The target is the fungal multifunctional methyltransferase subunit Trm112: MKLLTLNFLTCAVKSCKSTSASFPLHPKDCELVSDTLKSDPKLLFNILPRLDWSALSTTASELGFPGLPPSAPTKEELEANEKLFHDLHTLLLETHISEGSLVCANCGHSYKIKEGIANFLLPNHLV

The starting design is a 91-residue minibinder: QYLNFRDFNNPEFMKKFFKTAIKYLKKHDKKGAKKLKKFLKDFFGIDDDDDDFDFDNFNGAAFASLFDFLTNKFDDRIVMKIFDKLEKELQ

Co-folded model of the target and the binder:
């Protein structure tokens, strides 16, 4: 599971649909794996303006990446900062959650991740 | 103006996104289209020989699971091309 999914995934429990506390889900006891990829600035520049940066910064810090800047960097800022570019490329493109859980801050429901696959489906009585 | 990933919590946008994804993969990555079709069958029980997949019963959780599969199994360049194509269609 990639962090991009965390950037839009809202808790699907019926009582969570009308509250801001249902987003983002919070990673707990997660194992991370990284796959080295060729650097792709164009791909990263396409992704960055589409992120909810506050949600990314929160979930990244909970996964052990607390050094993200307070707002989304511009293309120019990334071109001038090789370290920040590499950190974001690693975090967004090369990092996957292989095992763990995602916990709703509103209802406490825990969504399991096993073998890199997250199952977000709920029993019918909860939706 | 860019669509944010957050904006795809709407099931109608995700339905259009995955219809676009299937069309794109059939044209540009037939092996990838087979992977997606197999996941739809194995995880959701959806099997459609005519590629007219019925997503009408999908909720946000189902679409999130399908999106997560797409981003884990496909090159992110392909995923973002599908995203950009849908974004143009919505403008």
């Amino acid at each position: 599971m990639k962090l991009l999914t965390l950037n839009f995934l809202t808790c699907a429990v019926k009582s969570c649909k009308s509250t801001s506390a249902s987003f983002p889900l919070h990673p707990k006891d997660c194992e991370l794996v990284s796959d080295t990829l060729k650097s792709d600035p164009k791909l990263l520049f396409n992704i960055l303006p589409r992120l909810d940066w506050s949600a990314l910064s929160t979930t990244a810090s909970e996964l052990g990446f607390p050094g993200l800047p307070p707002s989304a960097p511009t293309k120019e800022e990334l071109e001038a900062n090789e370290k920040l570019f590499h950190d974001l490329h690693t975090l967004l493109l090369e990092t996957h959650i292989s095992e763990g859980s995602l916990v709703c801050a509103n209802c406490g429901h825990s969504y399991k991740i096993k073998e890199g696959i997250a199952n977000f489906l709920l029993p019918n009585h909860l939706v | 103006q860019y669509l944010n990933f957050r904006d795809f919590n709407n099931p109608e946008f995700m339905k259009k996104f995955f219809k676009t994804a299937i069309k794109y993969l059939k044209k540009h990555d037939k092996k990838g289209a087979k992977k997606l079709k197999k996941f739809l069958k194995d995880f959701f029980g959806i099997d459609d020989d005519d590629d007219d997949f019925d997503f009408d019963n999908f909720n946000g959780a189902a679409f999130a699971s399908l999106f997560d599969f797409l981003t884990n199994k496909f090159d992110d360049r392909i995923v973002m091309k599908i995203f950009d194509k849908l974004e143009k269609e919505l403008q």

The site on the target includes an N-terminal stretch around Thr5, Phe8 and Thr10, a helical face running from Leu43 to Arg50, and a strand and loop from Ile117 to Leu121. All structures and binding effects here are computed, not measured.

## Mutant 1: S65T+D68T+N72K

When introduced into this binder, S65T+D68T+N72K is predicted to improve binding. In helix 4, Thr65 keeps serine's hydrogen bond to the target's Phe120 backbone, and Lys72 rests against target Gly116. Asp68 touched target Met1 and hydrogen-bonded to Thr5; Thr68 packs against Met1, Thr5 and Leu9 and bonds to the Ala118 backbone, while binder Thr71 takes over the Thr5 bond. A neutral side chain may suit this patch better, though no mutation is isolated. All three are carried forward.

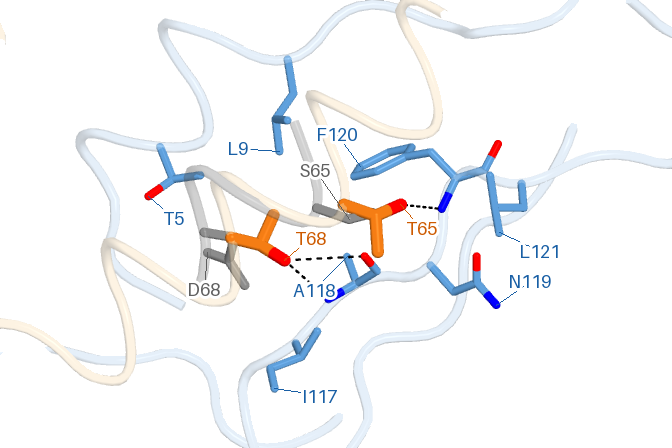
D68T and S65T near target Thr5, Leu9, Ala118 and Phe120, with old side chains gray, new ones orange and target residues blue. Dashes in these pictures mark polar contacts in a single prediction; some don't hold up in repeat predictions, and the text doesn't count them.

## Mutant 2: D84E

With D84E, the binder is expected to bind about as before. In helix 5, Glu84 retains the hydrogen bond to target Asn46 but gives up the salt bridge to Arg50, suggesting that this bridge is dispensable here. The best design so far keeps Asp84.

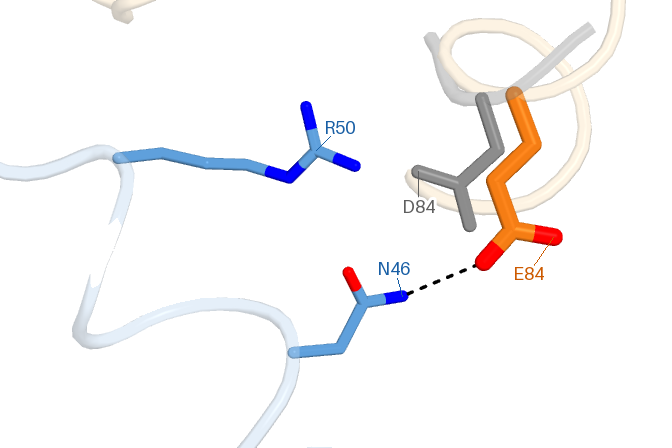
D84E beside target Asn46 and Arg50.

## Mutant 3: D76S

D76S renders the binder far less potent in predicted binding. Asp76, in helix 5, pairs with target Lys2 and touches Leu43. Serine cannot supply that charge, a plausible cause, but the mutant complex is too uncertain for its contacts to be read. Asp76 stays.

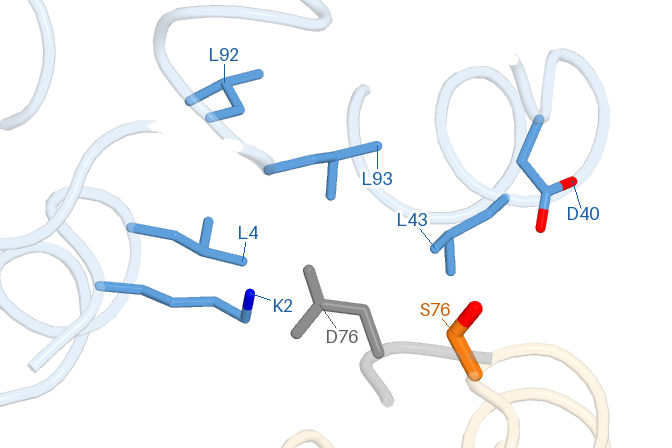
D76S among target Lys2, Leu4, Leu43 and Leu93.

## Mutant 4: F43N

F43N appears to impair computed binding severely. Phe43 in helix 3 lies against target Asn119, whereas asparagine finds no lasting partner, and binder Ala61 loses touch with target Leu121. The large nonpolar ring may help seat this edge of the interface. The mutation is dropped.

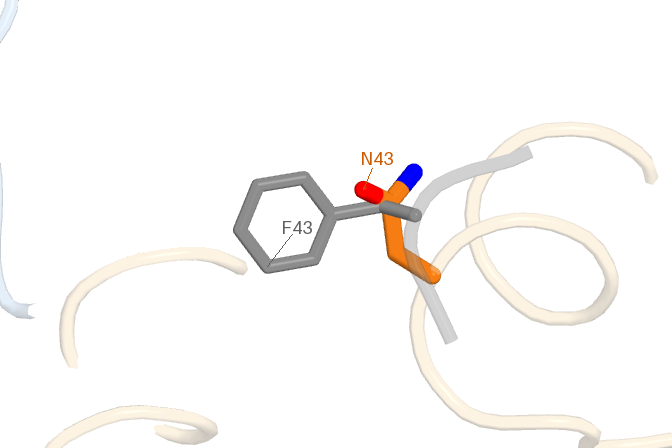
F43N, with the old binder overlaid on the new pose and no target residue near enough to draw.

## Mutant 5: E87R

Introducing E87R is predicted to impair binding greatly. The helix 5 salt bridge from Glu87 to target Arg50 disappears, as does binder Phe5's backbone hydrogen bond to that arginine. Arg87 holds no contact, probably because like charges now face each other. Glu87 is retained.

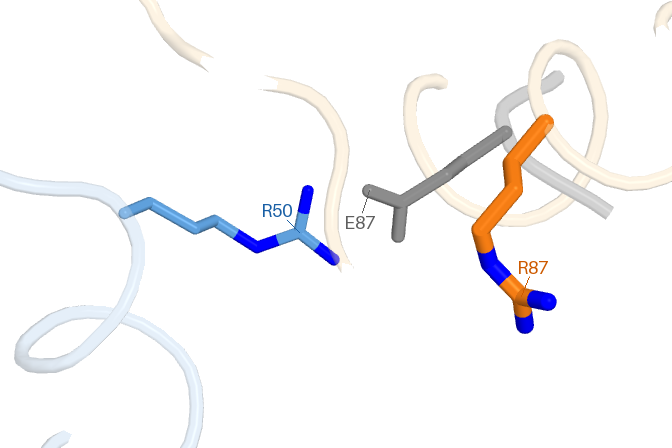
E87R beside target Arg50.

## Mutant 6: F39Y+F67I+E87R

Once F39Y+F67I+E87R is in place, the binder is expected to bind much more loosely. Beforehand, binder Phe39 touches target Ile117, Phe67 covers target Thr5 and Phe8, and Glu87 pairs with target Arg50. The mutant cannot be placed reliably. E87R is damaging enough alone that little can be inferred about the other two, and none is kept.

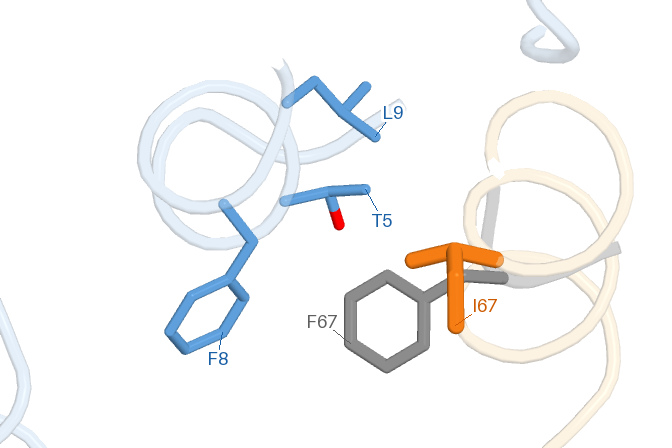
F67I near target Thr5, Phe8 and Leu9.

## Mutant 7: A64M

A64M renders the binder far more potent in modelled binding. Ala64 in helix 4 reaches only target Phe120, while methionine also reaches Leu9, Thr10 and Ala12. The longer nonpolar chain seems to fill a space between two target loops. Binder Phe5 also moves from target Leu4, Ile47 and Arg50 toward Thr10 and Phe23. This becomes the best design so far.

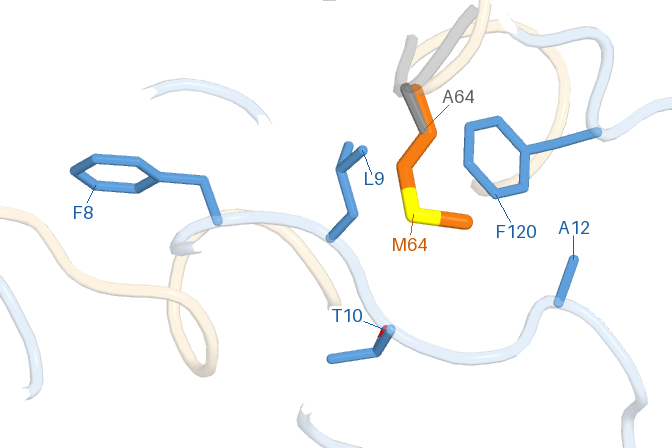
A64M among target Leu9, Thr10, Ala12 and Phe120.

## Mutant 8: A61G+M64F+K72S

A61G+M64F+K72S appears to improve predicted binding. Along helix 4, Phe64 keeps methionine's contacts with target Leu9, Thr10 and Phe120, though not Ala12. Gly61 largely withdraws from target Phe120 and Leu121, perhaps leaving room for the ring. Ser72 trades lysine's packing for hydrogen bonds to the target backbone at Met1 and Gly116, and binder Thr65 and Lys73 add others at Ala118 and Glu115. The credit cannot be divided, and all three are carried forward.

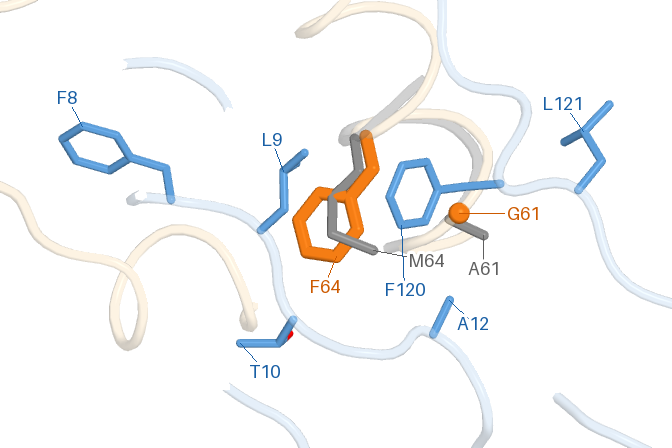
M64F and A61G near target Leu9, Thr10, Ala12, Phe120 and Leu121.

## Mutant 9: F8Y+F39M+M80R

In this binder, F8Y+F39M+M80R is predicted to impair binding sharply. Met80 in helix 5 nestles among target Leu43, Asn46, Ile47 and Arg50; arginine instead pairs with Asp40, and the binder shifts. Binder positions 8 and 39 lose their packing against target Phe8 and Ile117, respectively. The new salt bridge apparently cannot repay the lost nonpolar contact. The set is discarded.

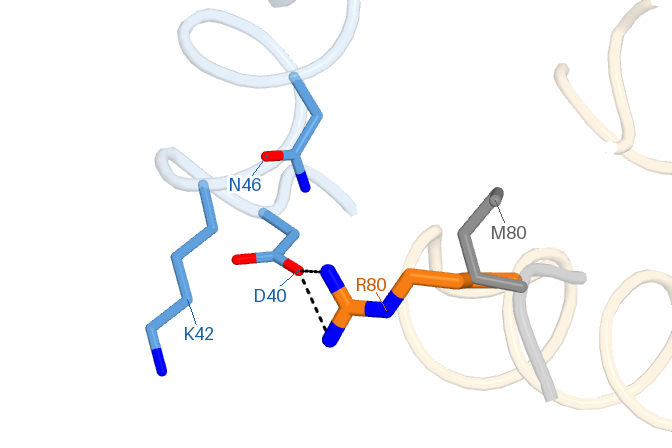
M80R near target Asp40, Lys42 and Asn46, with the old binder overlaid on the new pose.

## Mutant 10: D76Y

With D76Y, the binder is expected to bind more loosely. Tyrosine still touches target Lys2 and Leu43, adds Leu4, Phe8 and Ile47, and hydrogen-bonds to Thr5, but the Lys2 salt bridge is gone. Binder Lys73 also lets go of target Glu115 and Ile117. Together with D76S, this suggests that charge matters more here than contact area. Asp76 remains.

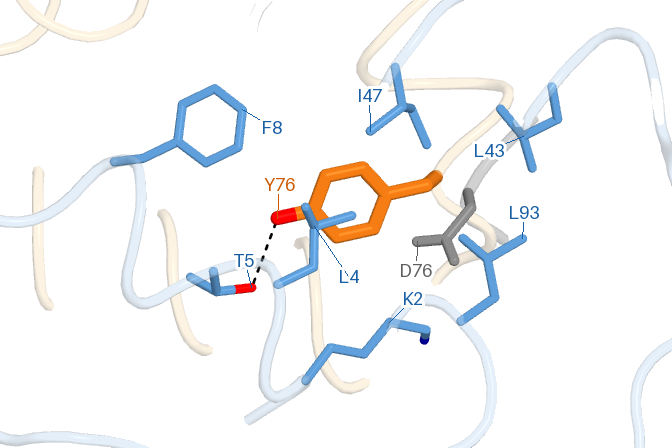
D76Y among target Lys2, Leu4, Thr5, Phe8, Leu43 and Ile47.

## Mutant 11: N4D

N4D leaves the binder neither more nor less potent in predicted binding. Either side chain at this loop position only grazes target Phe8, so the added charge probably has little to act on. The mutation is not kept.

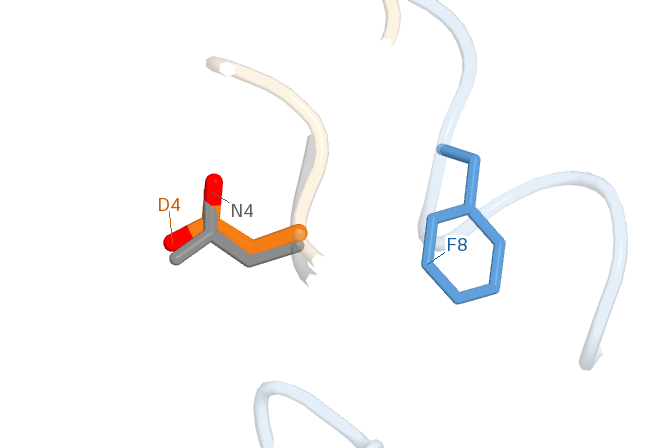
N4D beside target Phe8.

## Mutant 12: F83S

F83S appears to impair modelled binding. Phe83 in helix 5 meets the ring of target Phe8, while serine makes no stable contact. Losing that aromatic packing is the likely cost, although contacts also rearrange elsewhere. Phe83 stays.

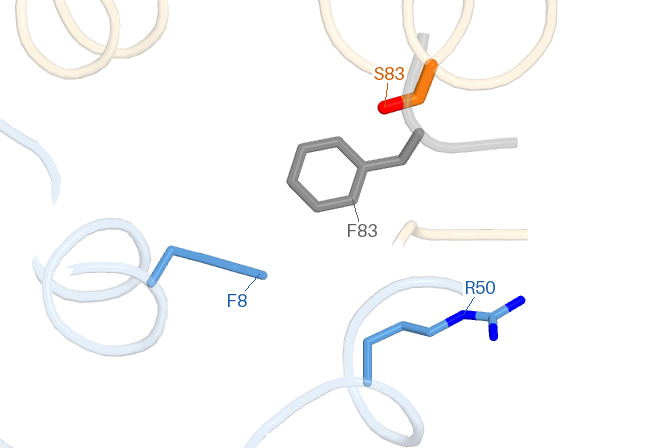
F83S near target Phe8 and Arg50.

## Mutant 13: F8L+F43N+R77Y

When introduced together, F8L+F43N+R77Y is predicted to impair binding. Binder Leu8 preserves the contact with target Phe8, but Asn43 loses phenylalanine's hold on target Leu121, and Tyr77 only brushes target Leu43, where arginine packed. F43N is a suspect given its earlier result, though the drop is smaller here. None is carried forward.

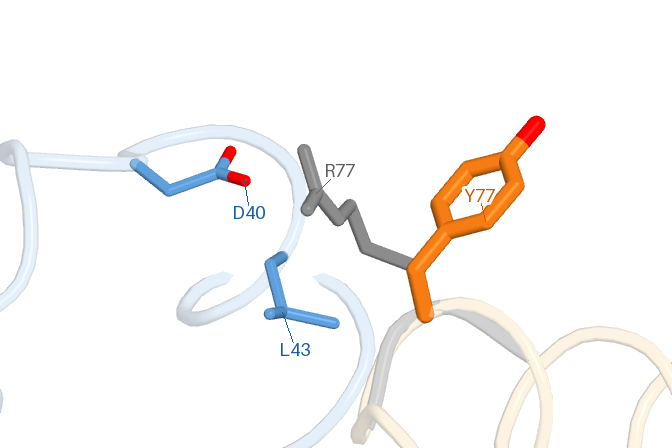
R77Y near target Asp40 and Leu43.

## Mutant 14: R77T

Once R77T is made, the binder is expected to bind much as before. Threonine in helix 5 only skims target Asp40 and Leu43, so arginine's packing against Leu43 seems to contribute little. The best design so far is unchanged.

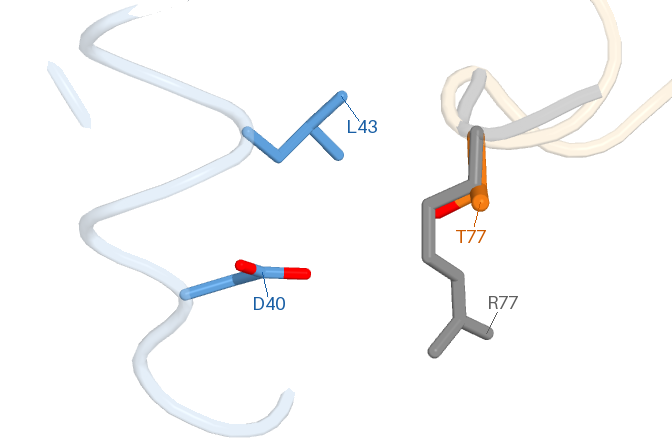
R77T near target Asp40 and Leu43.

## Mutant 15: F67Y+D76M+D84A

F67Y+D76M+D84A renders the binder far less potent in computed binding. Tyr67 still covers target Thr5 and Phe8. Met76 touches target Lys2, Leu43 and Leu93 without a salt bridge, and Ala84 loses the bridge to target Arg50. Removing both acids from helix 5 is a plausible cause, but a cost from the tyrosine hydroxyl cannot be excluded. The set is dropped.

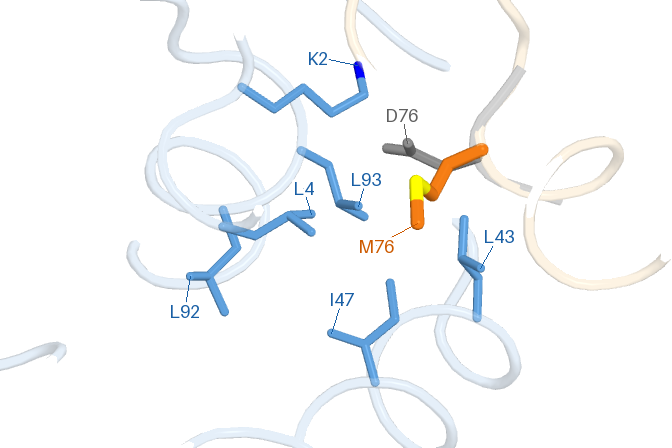
D76M among target Lys2, Leu43 and Leu93.

## Mutant 16: N59R+T68S+E87Q

N59R+T68S+E87Q appears to impair predicted binding. Binder loop residue 59 loses only a faint contact with target Val127. Ser68 keeps the bond to the target's Ala118 backbone but, lacking threonine's methyl, no longer packs against Thr5. Gln87 holds target Arg50 by a hydrogen bond in place of a salt bridge. Either of these last two changes could explain the decline, and nothing is kept.

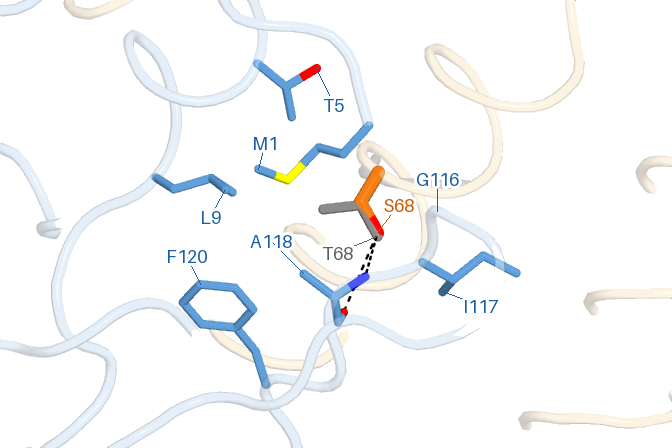
T68S near target Thr5, Leu9 and Ala118.

## Mutant 17: Y2E+T65K+F67V

Introducing Y2E+T65K+F67V is predicted to impair binding heavily. Binder Glu2 scarcely reaches target Pro49 and Arg50, which tyrosine leaned on. Lys65 touches target Ile117 but forfeits the hydrogen bonds to the Ala118 and Phe120 backbone, and Val67 keeps target Phe8 while losing Thr5. These losses may add up. The mutant is set aside.

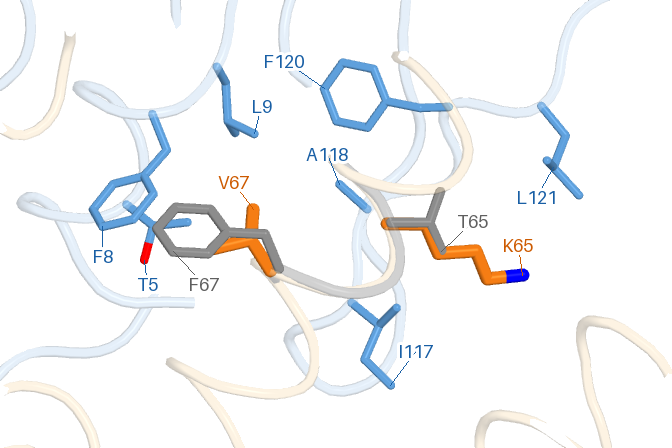
T65K and F67V near target Thr5, Phe8, Ile117, Ala118 and Phe120.

## Mutant 18: F5L+N9E+D76V

With F5L+N9E+D76V, the binder is expected to bind far more loosely. In helix 1, Leu5 retains target Phe8 but loses Thr10 and Phe23, and Glu9 swaps a hydrogen bond to target Thr10 for a salt bridge to Lys17. Val76 touches only target Leu43. Losing the Lys2 pairing fits the other results at position 76, though helix 1 may share the blame. None is retained.

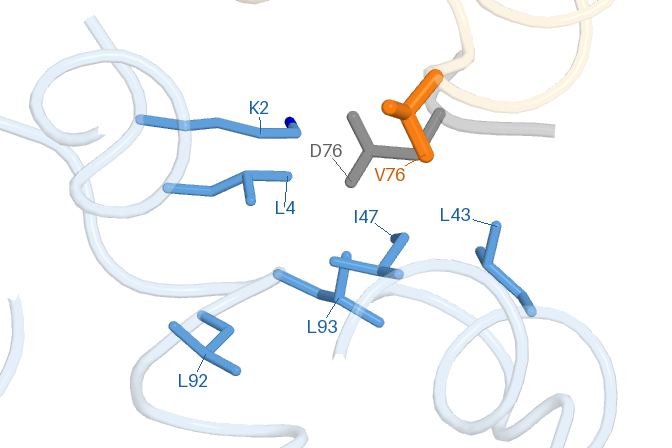
D76V among target Lys2, Leu4 and Leu43.

## Mutant 19: F5L+G61Y+F64Y

F5L+G61Y+F64Y renders the binder less potent in predicted binding. Binder Leu5 keeps phenylalanine's partners and adds target Leu9. Tyr61 packs against target Ala12, Lys17 and Phe120, where glycine made little contact, and Tyr64 adds a hydrogen bond to target Thr10. These gains do not explain the decline, though binder Thr71 and Asp76 lose some packing. The set is dropped.

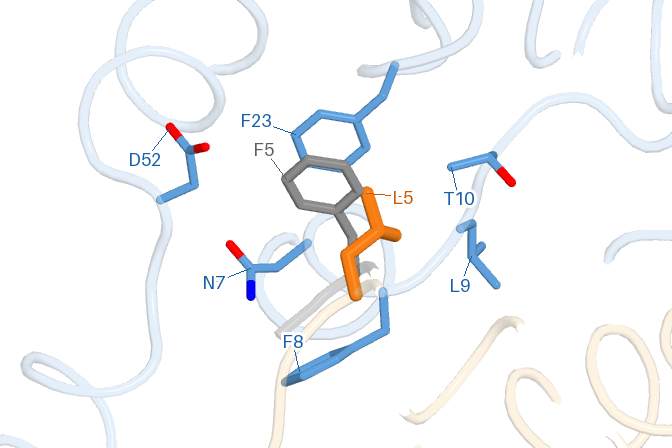
F5L near target Phe8, Leu9, Thr10 and Phe23.

## The best design and what the target wants

The best design overall is mutant 8: QYLNFRDFNNPEFMKKFFKTAIKYLKKHDKKGAKKLKKFLKDFFGIDDDDDDFDFDNFNGGAFFTLFTFLTSKFDDRIVMKIFDKLEKELQ

It differs from the start by A61G+A64F+S65T+D68T+N72S, all in helix 4, and is predicted to bind far better, with a confidently modelled interface.

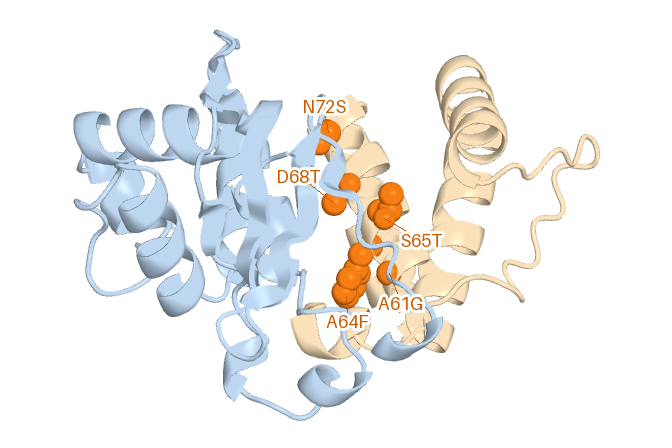
The final complex, with the target pale blue, the binder pale orange and side chains that differ from the start as orange spheres.

The predictions favor a large nonpolar side chain at binder position 64, between target Leu9, Thr10 and Phe120. Methionine gives the only gain traced to a single mutation, and phenylalanine serves alongside Gly61. They also favor small hydroxyl residues at 65, 68 and 72 that bond to the target backbone, although that evidence comes from combined mutations.

On helix 5, they favor acids facing the target's positive charges, especially Asp76 opposite Lys2 and Glu87 opposite Arg50. Binder Phe83 against target Phe8 and binder Phe43 near target Leu121 supply nonpolar packing. Combined mutations suggest, less firmly, keeping binder Tyr2, Phe67 and Met80. Positions 4, 77 and 84 tolerate aspartate, threonine and glutamate, respectively.

The predictions argue against removing the charge at 76, reversing it at 87, or putting small polar residues at 43 and 83. Extra contacts alone are a poor guide: tyrosine at 76 touches more of the target than aspartate does, yet is predicted to bind less well.